Designing a minibinder against a HIT family protein: an annotated walk-through

The target is a HIT family protein from a Candidatus Saccharibacteria bacterium, and the binder is a minibinder built from three helices.

Target sequence: MNEETIFTKIINGDIPSHKIYEDEKTYAFLDIHPLTPGHTLVVSKNPVPYIWDLPAEEYQALMATAQKLGGHLKAALHTPYVSLQVVGVDVPHTHVHLIPFSSADELRREPSSDEPNHEALATMAQKLAL
Starting binder sequence: MSKKELLFAVSIYRSAFYMLSYIIKENFGDELKELYEKAEEMREKLREVYKNNPSEEELEEVLKEADELLEETKKKIKEAQQ

A model of the two together, with the target as the first chain:
């Protein structure tokens, strides 16, 4: 097993999160500094740093969850698009961003460094949780 | 951990203490007032460390404090829920 990360602590419940979905291999929760409402992180439970190094089973589970949640976000939030992105510079633990959006400009803006709007995040999690 | 990873962890702990402060205020009121105040103080400490162009050592130190308070907070909330 690779080294545990801060996402490992979130998956284990050691650090609270706004959970949307969980199964045997994957965990999904709201980004606390969303680019758009409903911005979701889908995380492999295997803390492999790079998505390209995930074993095939875990890669396929991760992408299956991302596909399910991408459709769910689009339907629940009524946005015309959901972006799927892998960036990975902040945490060495494979995760996928799902970002509901209406215009490309929303994807290019900087995330806010302000205090997270936790009431809005909690309300969004209630709406999106599966 | 790199400096960017440490700074990201700071933001996660700030969010964690906000959620725990909210839980305390909503479910226990003044029963856990001291714990609420500690959680709010830690949120401010984490905010202030970010502003001051911190060293990795400073970040590691504050994250250790945050983790210890998080464990204490969860334990006390669990005890109060019995």
């Amino acid at each position: 097993m690779n080294e545990e990360t801060i996402f490992t602590k979130i998956i284990n419940g050691d650090i609270p999160s706004h959970k949307i979905y969980e199964d045997e291999k994957t965990y999904a929760f709201l980004d606390i500094h969303p680019l758009t409402p409903g911005h979701t992180l889908v995380v492999s439970k295997n803390p492999v740093p790079y998505i390209w190094d995930l074993p095939a089973e875990e890669y396929q589970a991760l992408m299956a969850t991302a596909q399910k949640l991408g459709g769910h976000l689009k339907a629940a939030l009524h946005t015309p698009y959901v972006s799927l992105q892998v960036v990975g510079v902040d945490v060495p633990h494979t995760h996928v961003h799902l970002i509901p959006f209406s215009s490309a400009d929303e994807l290019r803006r900087e995330p806010s460094s302000d205090e997270p709007n936790h009431e809005a995040l909690a309300t969004m999690a209630q709406k999106l949780a599966l | 951990m790199s400096k960017k990873e440490l700074l990201f962890a700071v933001s996660i702990y700030r969010s964690a203490f906000y959620m725990l402060s909210y839980i305390i205020k909503e479910n226990f009121g003044d029963e856990l007032k001291e714990l609420y105040e500690k959680a709010e103080e830690m949120r401010e400490k984490l905010r202030e460390v970010y502003k001051n162009n911190p060293s990795e050592e400073e970040l590691e130190e504050v994250l250790k404090e945050a983790d210890e308070l998080l464990e204490e907070t969860k334990k006390k909330i669990k005890e109060a829920q019995q």

On the target, the site combines helix residues (Ile6, Phe7, Lys9, Ile10, His118) with loops: Asp14 to His18, Ile32, Val89 to Pro92, and Glu115 with Pro116. It offers greasy patches, several prolines and charges of both signs. The binder's helix 1 lies across most of it. Helix 2 adds Arg43, which pairs with the target's Glu115, and helix 3 adds Asp67, Leu70 and Lys74 near the target's Lys9, Asp14 and Ile15. Every structure and every change in binding described here is computed; none has been measured.

Each candidate is compared with the current lead, the best design so far, which at first is the starting design.

1. The first candidate is p.Ile12Phe, in helix 1. In the current lead, the binder's Ile12 sits in a greasy pocket formed by the target's Ile6, Ile10, Ile15 and Ile32. In this computational screen, p.Ile12Phe is predicted to weaken binding, so the lead stays as it was. The model does not place the new side chain reliably, so its contacts cannot be described. A likely reason is size: the bulky, flat phenylalanine ring may not fit where isoleucine did.

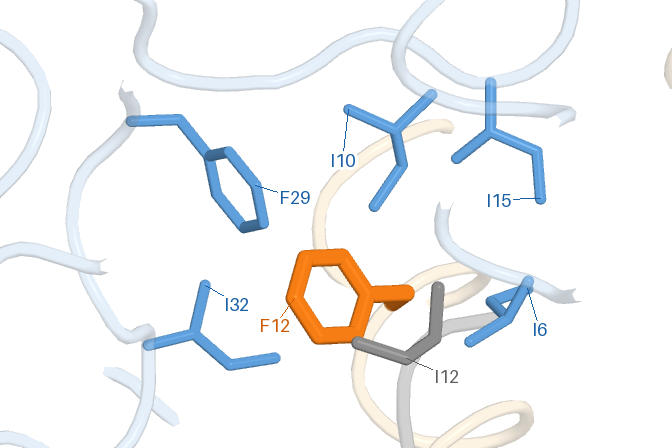
Close-up of p.Ile12Phe, with the old side chain in gray, the new one in orange and the target's Ile6, Ile10, Ile15, Phe29 and Ile32 in blue. Here and below, any dashes link polar atoms that lie close in one sampled model; the text follows the consensus of the predictions, so the two can differ.

2. The next candidate is p.Glu5Asp, near the start of helix 1. The binder's Glu5 lies against the target's Asp90 and Pro92. The variant's predicted binding to the target underperforms the current lead, and the replacement is dropped. Here too the new side chain has no dependable position. Aspartate keeps the negative charge but is shorter, so reduced reach towards the loop is a plausible cause.

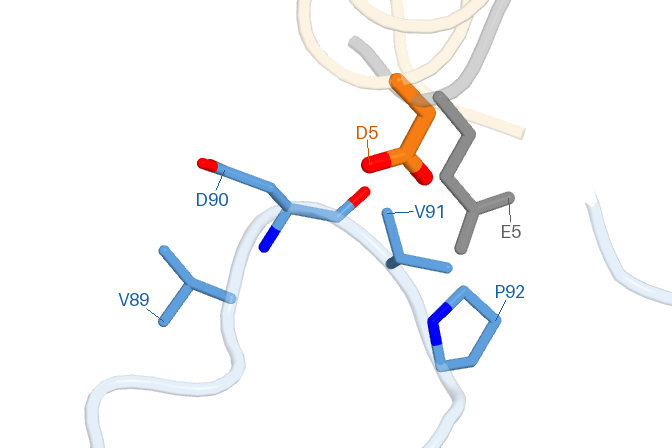
Close-up of p.Glu5Asp, with the target's Val89, Asp90, Val91 and Pro92.

3. This candidate is p.Tyr22Leu, further along helix 1. The binder's Tyr22 makes no lasting contact with the target. When p.Tyr22Leu is introduced into the current lead, predicted binding is improved, and the replacement is carried forward. Leu22 does not touch the target either, so the contacts do not explain the gain. An effect within the binder itself is possible, but nothing here shows it.

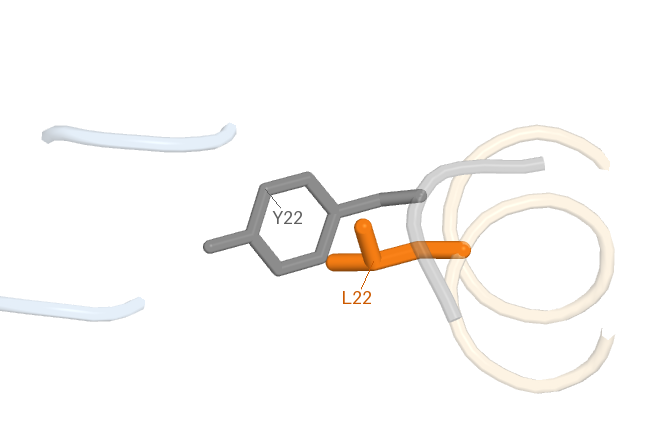
Close-up of p.Tyr22Leu, where no target residue is close enough to be drawn.

4. Now p.Met19Leu is tried on the lead carrying Leu22. The binder's Met19, in helix 1, rests on the target's Pro16, Ser17 and His18. In this computational screen, p.Met19Leu is predicted to weaken binding, and Met19 is kept. Leu19 still meets Pro16 and His18 but no longer Ser17. Both side chains are greasy, so the difference probably lies in shape: methionine is longer and more flexible.

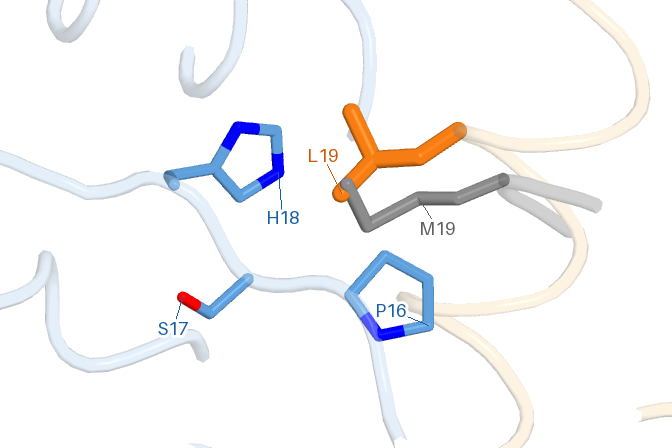
Close-up of p.Met19Leu, with the target's Pro16, Ser17 and His18.

5. The candidate p.Phe8Asn exchanges an aromatic ring for a small polar side chain. The binder's Phe8, in helix 1, lies against the target's Phe7, Asp90 and Val91. The variant's predicted binding to the target parallels that of the current lead, which is left unchanged. Asn8 touches only Asp90. The lost greasy contacts seem to matter little, perhaps because a polar side chain is also at home beside the charged Asp90.

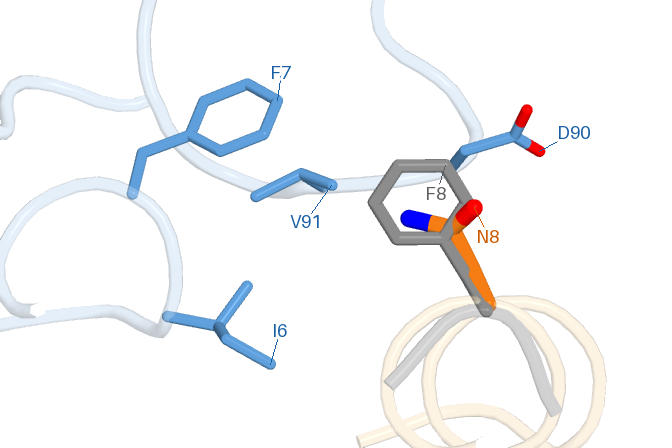
Close-up of p.Phe8Asn, with the target's Ile6, Phe7, Asp90 and Val91.

6. The candidate p.Tyr18Gln also replaces an aromatic residue with a polar one. The binder's Tyr18, in helix 1, packs against the target's His118. When p.Tyr18Gln is introduced into the current lead, predicted binding is greatly improved, and Gln18 joins Leu22 in the lead. Gln18 still touches His118, and its side chain now hydrogen-bonds to the backbone of Pro116. Nearby, the binder's Ser15 gains a hydrogen bond to His118 while losing its contact with Ile32, Met19 reaches His118, and Lys74 hydrogen-bonds to the backbone of Gly13. The added polar contacts are a reasonable explanation, though several changes arrive at once.

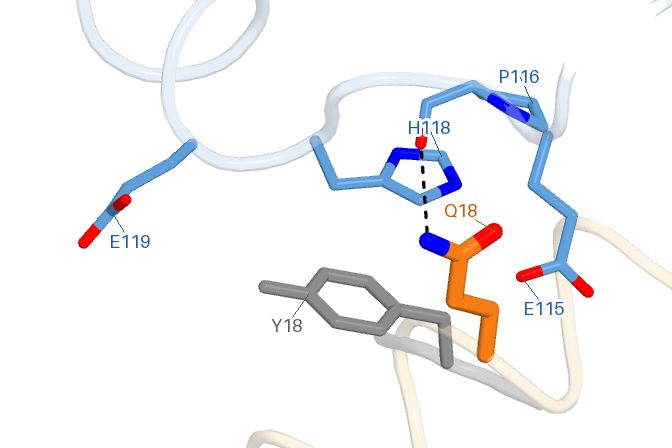
Close-up of p.Tyr18Gln, with the target's Glu115, Pro116, His118 and Glu119.

7. Next comes p.Tyr13Val, in helix 1. The binder's Tyr13 packs against the target's Ile6 and Ile15. In this computational screen, p.Tyr13Val is predicted to weaken binding, so Tyr13 remains. Val13 only grazes the same two isoleucines. Around it, Ile12 exchanges Ile15 for Ile32, Leu20 meets Pro16, and Lys74 loses its hydrogen bonds to the backbone of Gly13 and Asp14. The simplest inference is that valine is too small to cover the surface that tyrosine covers.

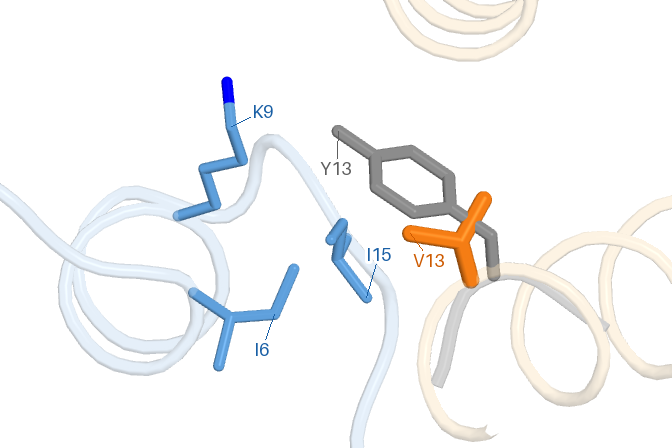
Close-up of p.Tyr13Val, with the target's Ile6, Lys9 and Ile15.

8. The candidate p.Ala16Gly removes a single methyl group from helix 1. The binder's Ala16 touches the target's Pro16. The variant's predicted binding to the target outperforms the current lead, so Gly16 is carried forward with Leu22 and Gln18. Gly16 itself has only faint contact with Ile15 and Pro16. Elsewhere, Tyr13 now meets Lys9, Leu20 meets Pro16 and Leu70 meets Asp14, while Lys74 loses its hydrogen bonds to the backbone of Gly13 and Asp14. Perhaps the smaller residue lets its neighbors settle more closely, even though glycine generally favors helices less than alanine does.

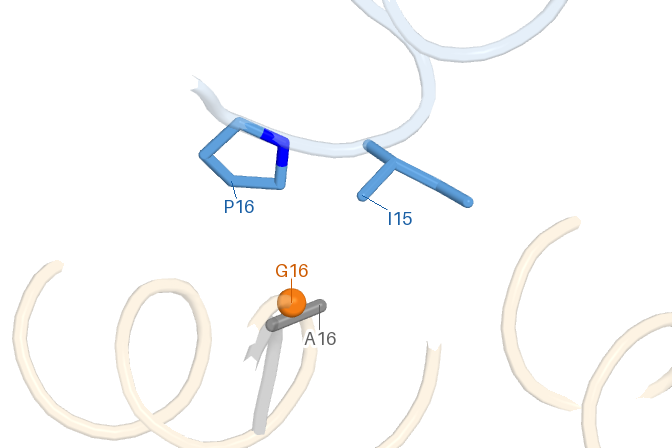
Close-up of p.Ala16Gly, with the target's Ile15 and Pro16.

9. Position 19 returns with p.Met19Ile. In the lead, the binder's Met19 now touches the target's His118 as well as Pro16, Ser17 and His18. When p.Met19Ile is introduced into the current lead, predicted binding is greatly weakened, and Met19 stays. Ile19 reaches the same four residues, so its own contacts do not explain the loss. Other contacts shift: Phe8 leaves Asp90, Tyr13 leaves Lys9 and Leu70 leaves Asp14, while Ser15 gains Ile32 and Lys74 regains its hydrogen bonds to the backbone of Gly13 and Asp14. As with leucine, a branched side chain may fit less well than flexible methionine.

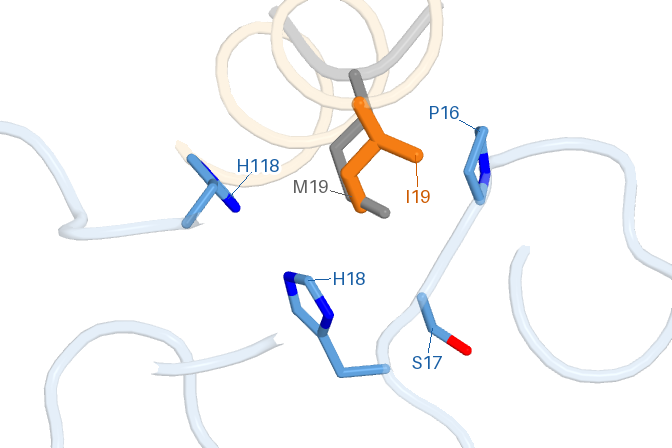
Close-up of p.Met19Ile, with the target's Pro16, Ser17, His18 and His118.

10. The candidate p.Lys75Arg, in helix 3, swaps one positive residue for another. The binder's Lys75 has no stable contact with the target. In this computational screen, p.Lys75Arg is predicted to leave binding essentially unchanged, and the lead keeps Lys75. Arg75 makes no stable contact either. With the charge conserved and the target out of reach, a neutral result is unsurprising.

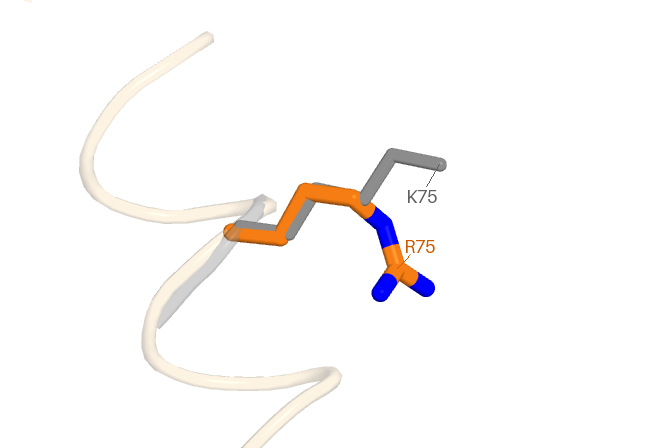
Close-up of p.Lys75Arg, where no target residue is close enough to be drawn.

11. Position 19 is tested again with p.Met19Tyr, which brings in an aromatic ring. The binder's Met19 still touches the target's Pro16, Ser17, His18 and His118. The variant's predicted binding to the target falls far below that of the current lead, and the replacement is dropped. Tyr19 touches the same four residues, and the backbone of the binder's Ser15 gains a hydrogen bond to His118. The contact pattern therefore does not account for the loss; a bulky, rigid ring may simply suit this surface less well than methionine.

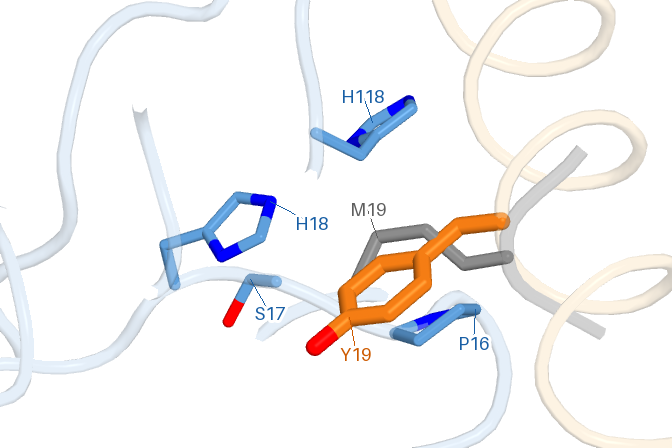
Close-up of p.Met19Tyr, with the target's Pro16, Ser17, His18 and His118.

12. The candidate p.Asp67Arg reverses a charge in helix 3. The binder's Asp67 forms a salt bridge with the target's Lys9. When p.Asp67Arg is introduced into the current lead, predicted binding is weakened, and Asp67 is retained. Arg67 barely meets Lys9. The likely reason is charge: an attraction is replaced by two positive groups that repel.

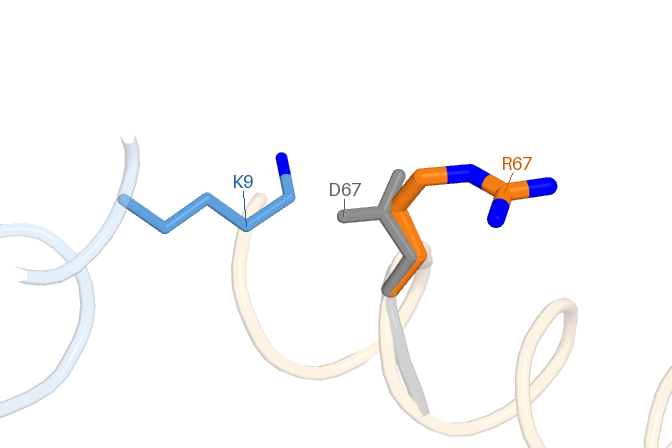
Close-up of p.Asp67Arg, with the target's Lys9.

13. The candidate p.Gln81Glu adds a negative charge near the end of helix 3. The binder's Gln81 makes no lasting contact with the target. In this computational screen, p.Gln81Glu is predicted to leave binding about the same, and the lead is unchanged. Glu81 is equally remote from the target, which probably explains why the new charge has little effect.

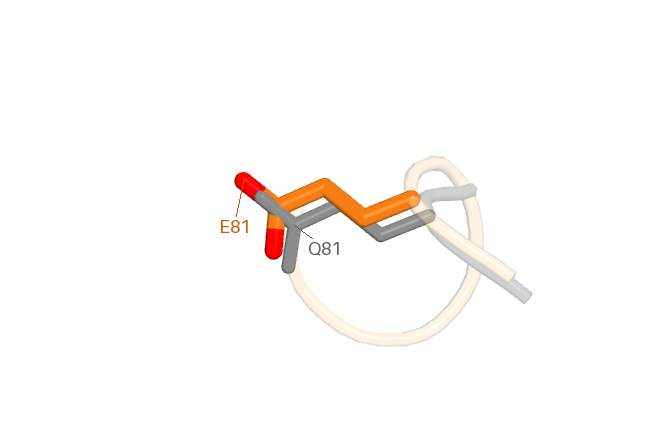
Close-up of p.Gln81Glu, where no target residue is close enough to be drawn.

14. Position 8 returns with p.Phe8Tyr, which adds a hydroxyl group to the ring. In the lead, the binder's Phe8 touches the target's Ile6, Phe7, Asp90 and Val91. The variant's predicted binding to the target parallels that of the current lead, and Phe8 is kept. Tyr8 holds on to all of these except Ile6, while Ser15 gains contact with Ile32. Keeping the aromatic ring preserves most of the packing, and this position has already accepted a larger change.

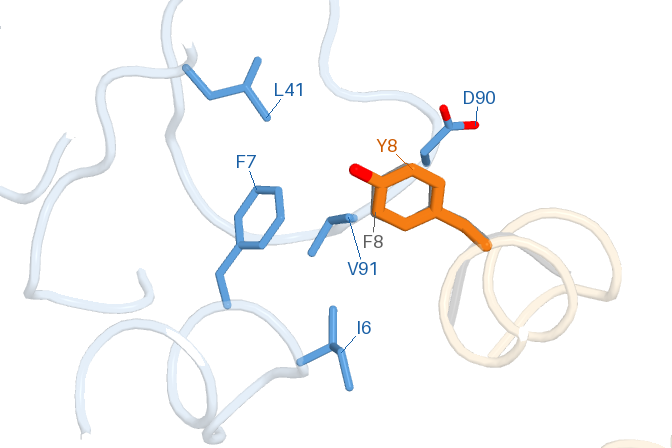
Close-up of p.Phe8Tyr, with the target's Ile6, Phe7, Leu41, Asp90 and Val91.

15. The candidate p.Gln18Tyr restores the original residue at position 18, now alongside Gly16 and Leu22. The binder's Gln18 packs against the target's Glu115 and His118 and hydrogen-bonds to His118. When p.Gln18Tyr is introduced into the current lead, predicted binding is left essentially unchanged, and the lead keeps Gln18. Tyr18 packs only on His118. Ser15 loses its hydrogen bond to His118 but gains Ile32, and Met19 loses His118. The large advantage predicted earlier for glutamine does not reappear here, so it may depend on the rest of the design.

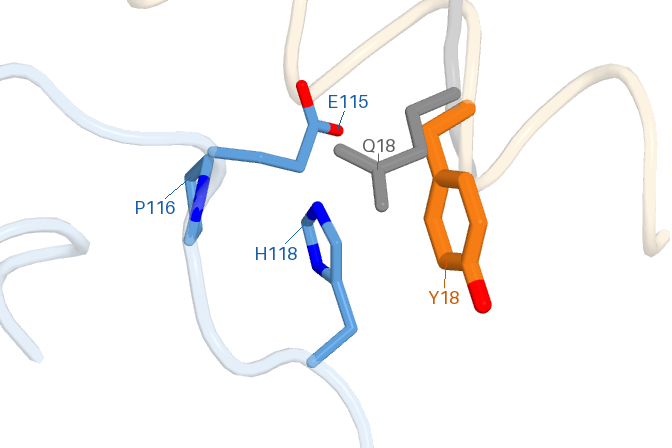
Close-up of p.Gln18Tyr, with the target's Glu115, Pro116 and His118.

16. The candidate p.Ala9Pro places a proline within helix 1. The binder's Ala9 comes only marginally near the target's Ile6. In this computational screen, p.Ala9Pro is predicted to weaken binding, so Ala9 stays. Pro9 actually packs better against Ile6, so lost contact is not the problem. Proline commonly disturbs a helix, and a strained helix 1 is the likelier cause.

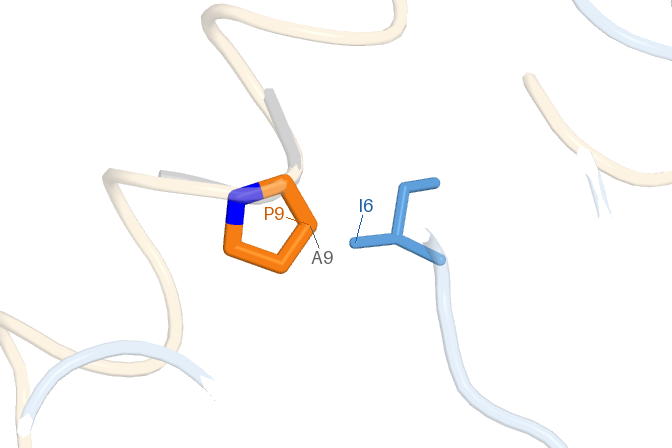
Close-up of p.Ala9Pro, with the target's Ile6.

17. The candidate p.Ser15Val replaces a small polar residue in helix 1 with a greasy one. The binder's Ser15 hydrogen-bonds to the target's His118. The variant's predicted binding to the target falls far short of the current lead, and Ser15 is kept. Val15 packs on Ile32 and Pro116 but cannot make the side-chain hydrogen bond. That loss may contribute, yet p.Gln18Tyr also loses this bond at no clear predicted cost, so it is unlikely to be the whole story.

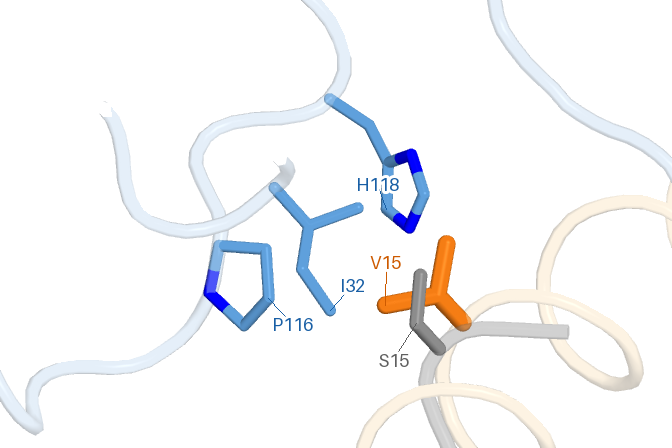
Close-up of p.Ser15Val, with the target's Ile32, Pro116 and His118.

18. The candidate p.Phe8Gln puts a longer polar side chain at position 8. The binder's Phe8 still touches the target's Ile6, Phe7, Asp90 and Val91. When p.Phe8Gln is introduced into the current lead, predicted binding is about the same, and the lead does not change. Gln8 keeps only Asp90, just as asparagine does. Again, a polar group beside a charged residue may offset the lost greasy packing.

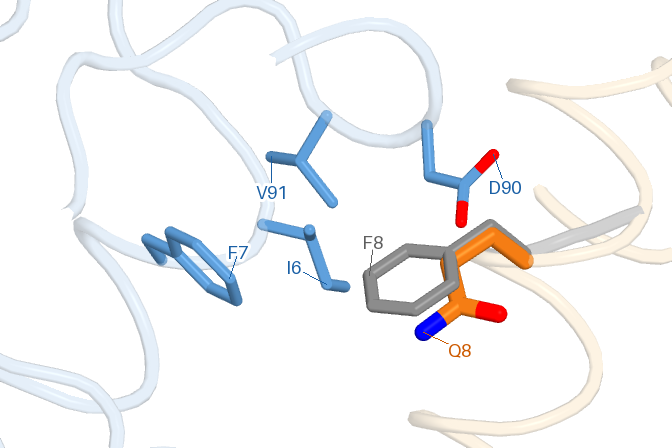
Close-up of p.Phe8Gln, with the target's Ile6, Phe7, Asp90 and Val91.

19. The candidate p.Leu70His, in helix 3, exchanges a greasy side chain for a polar ring. The binder's Leu70 packs against the target's Asp14 and Ile15. In this computational screen, p.Leu70His is predicted to weaken binding strongly, and Leu70 is retained. His70 touches the same two residues and adds a side-chain hydrogen bond to the backbone of Asp14, so the contacts do not explain the loss. One possibility is that a polar ring suits the surface beside Ile15 less well than leucine.

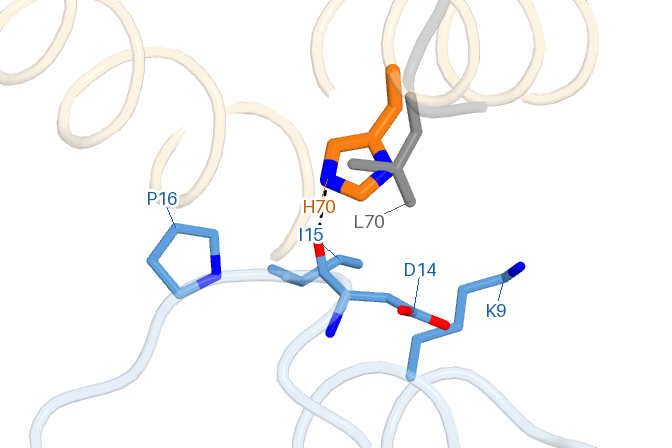
Close-up of p.Leu70His, with the target's Lys9, Asp14, Ile15 and Pro16.

The best design overall is the lead established with p.Ala16Gly. It differs from the start by p.Ala16Gly, p.Tyr18Gln and p.Tyr22Leu, and its predicted binding is far better than the starting design's.

Final binder sequence: MSKKELLFAVSIYRSGFQMLSLIIKENFGDELKELYEKAEEMREKLREVYKNNPSEEELEEVLKEADELLEETKKKIKEAQQ

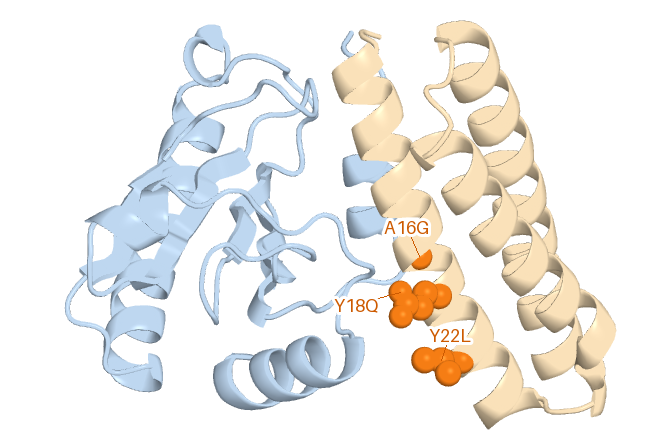
The whole final complex, with the target in pale blue, the binder in pale orange and the side chains that differ from the start as orange spheres.

What this target wants from a binder

The predictions favor a greasy core on helix 1 and helix 3. Ile12 and Tyr13 cover the target's Ile6 and Ile15, and Leu70 joins them beside Ile15. A larger ring at 12, a smaller side chain at 13 and a polar ring at 70 are each predicted to cost binding.

Next to this core, position 19 favors methionine against the target's Pro16, Ser17, His18 and His118. Leucine, isoleucine and tyrosine all do worse in the predictions, even when they touch the same residues, so a matching list of contacts is no guarantee of a good fit. Position 16 favors glycine over alanine, and position 15 favors serine over valine.

Charge matters at the edges. The predictions favor a negative residue at 67, opposite the target's Lys9, and glutamate over the shorter aspartate at 5. Arg43 and Lys74 pair with the target's Glu115 and Asp14, but neither is tested by replacement.

Other positions are more forgiving. Position 8 accepts phenylalanine, tyrosine, asparagine or glutamine with little predicted change. At 18, glutamine is strongly favored in one setting and merely equal to tyrosine in another. Leucine at 22 is favored for reasons the contacts do not reveal, while the conservative change at 75 and the added charge at 81, both away from the target, make little difference.

What to avoid, on these predictions, is a proline within helix 1, a positive charge facing Lys9, and any swap at 12, 13, 19 or 70 justified only by the new side chain being able to touch the same surface.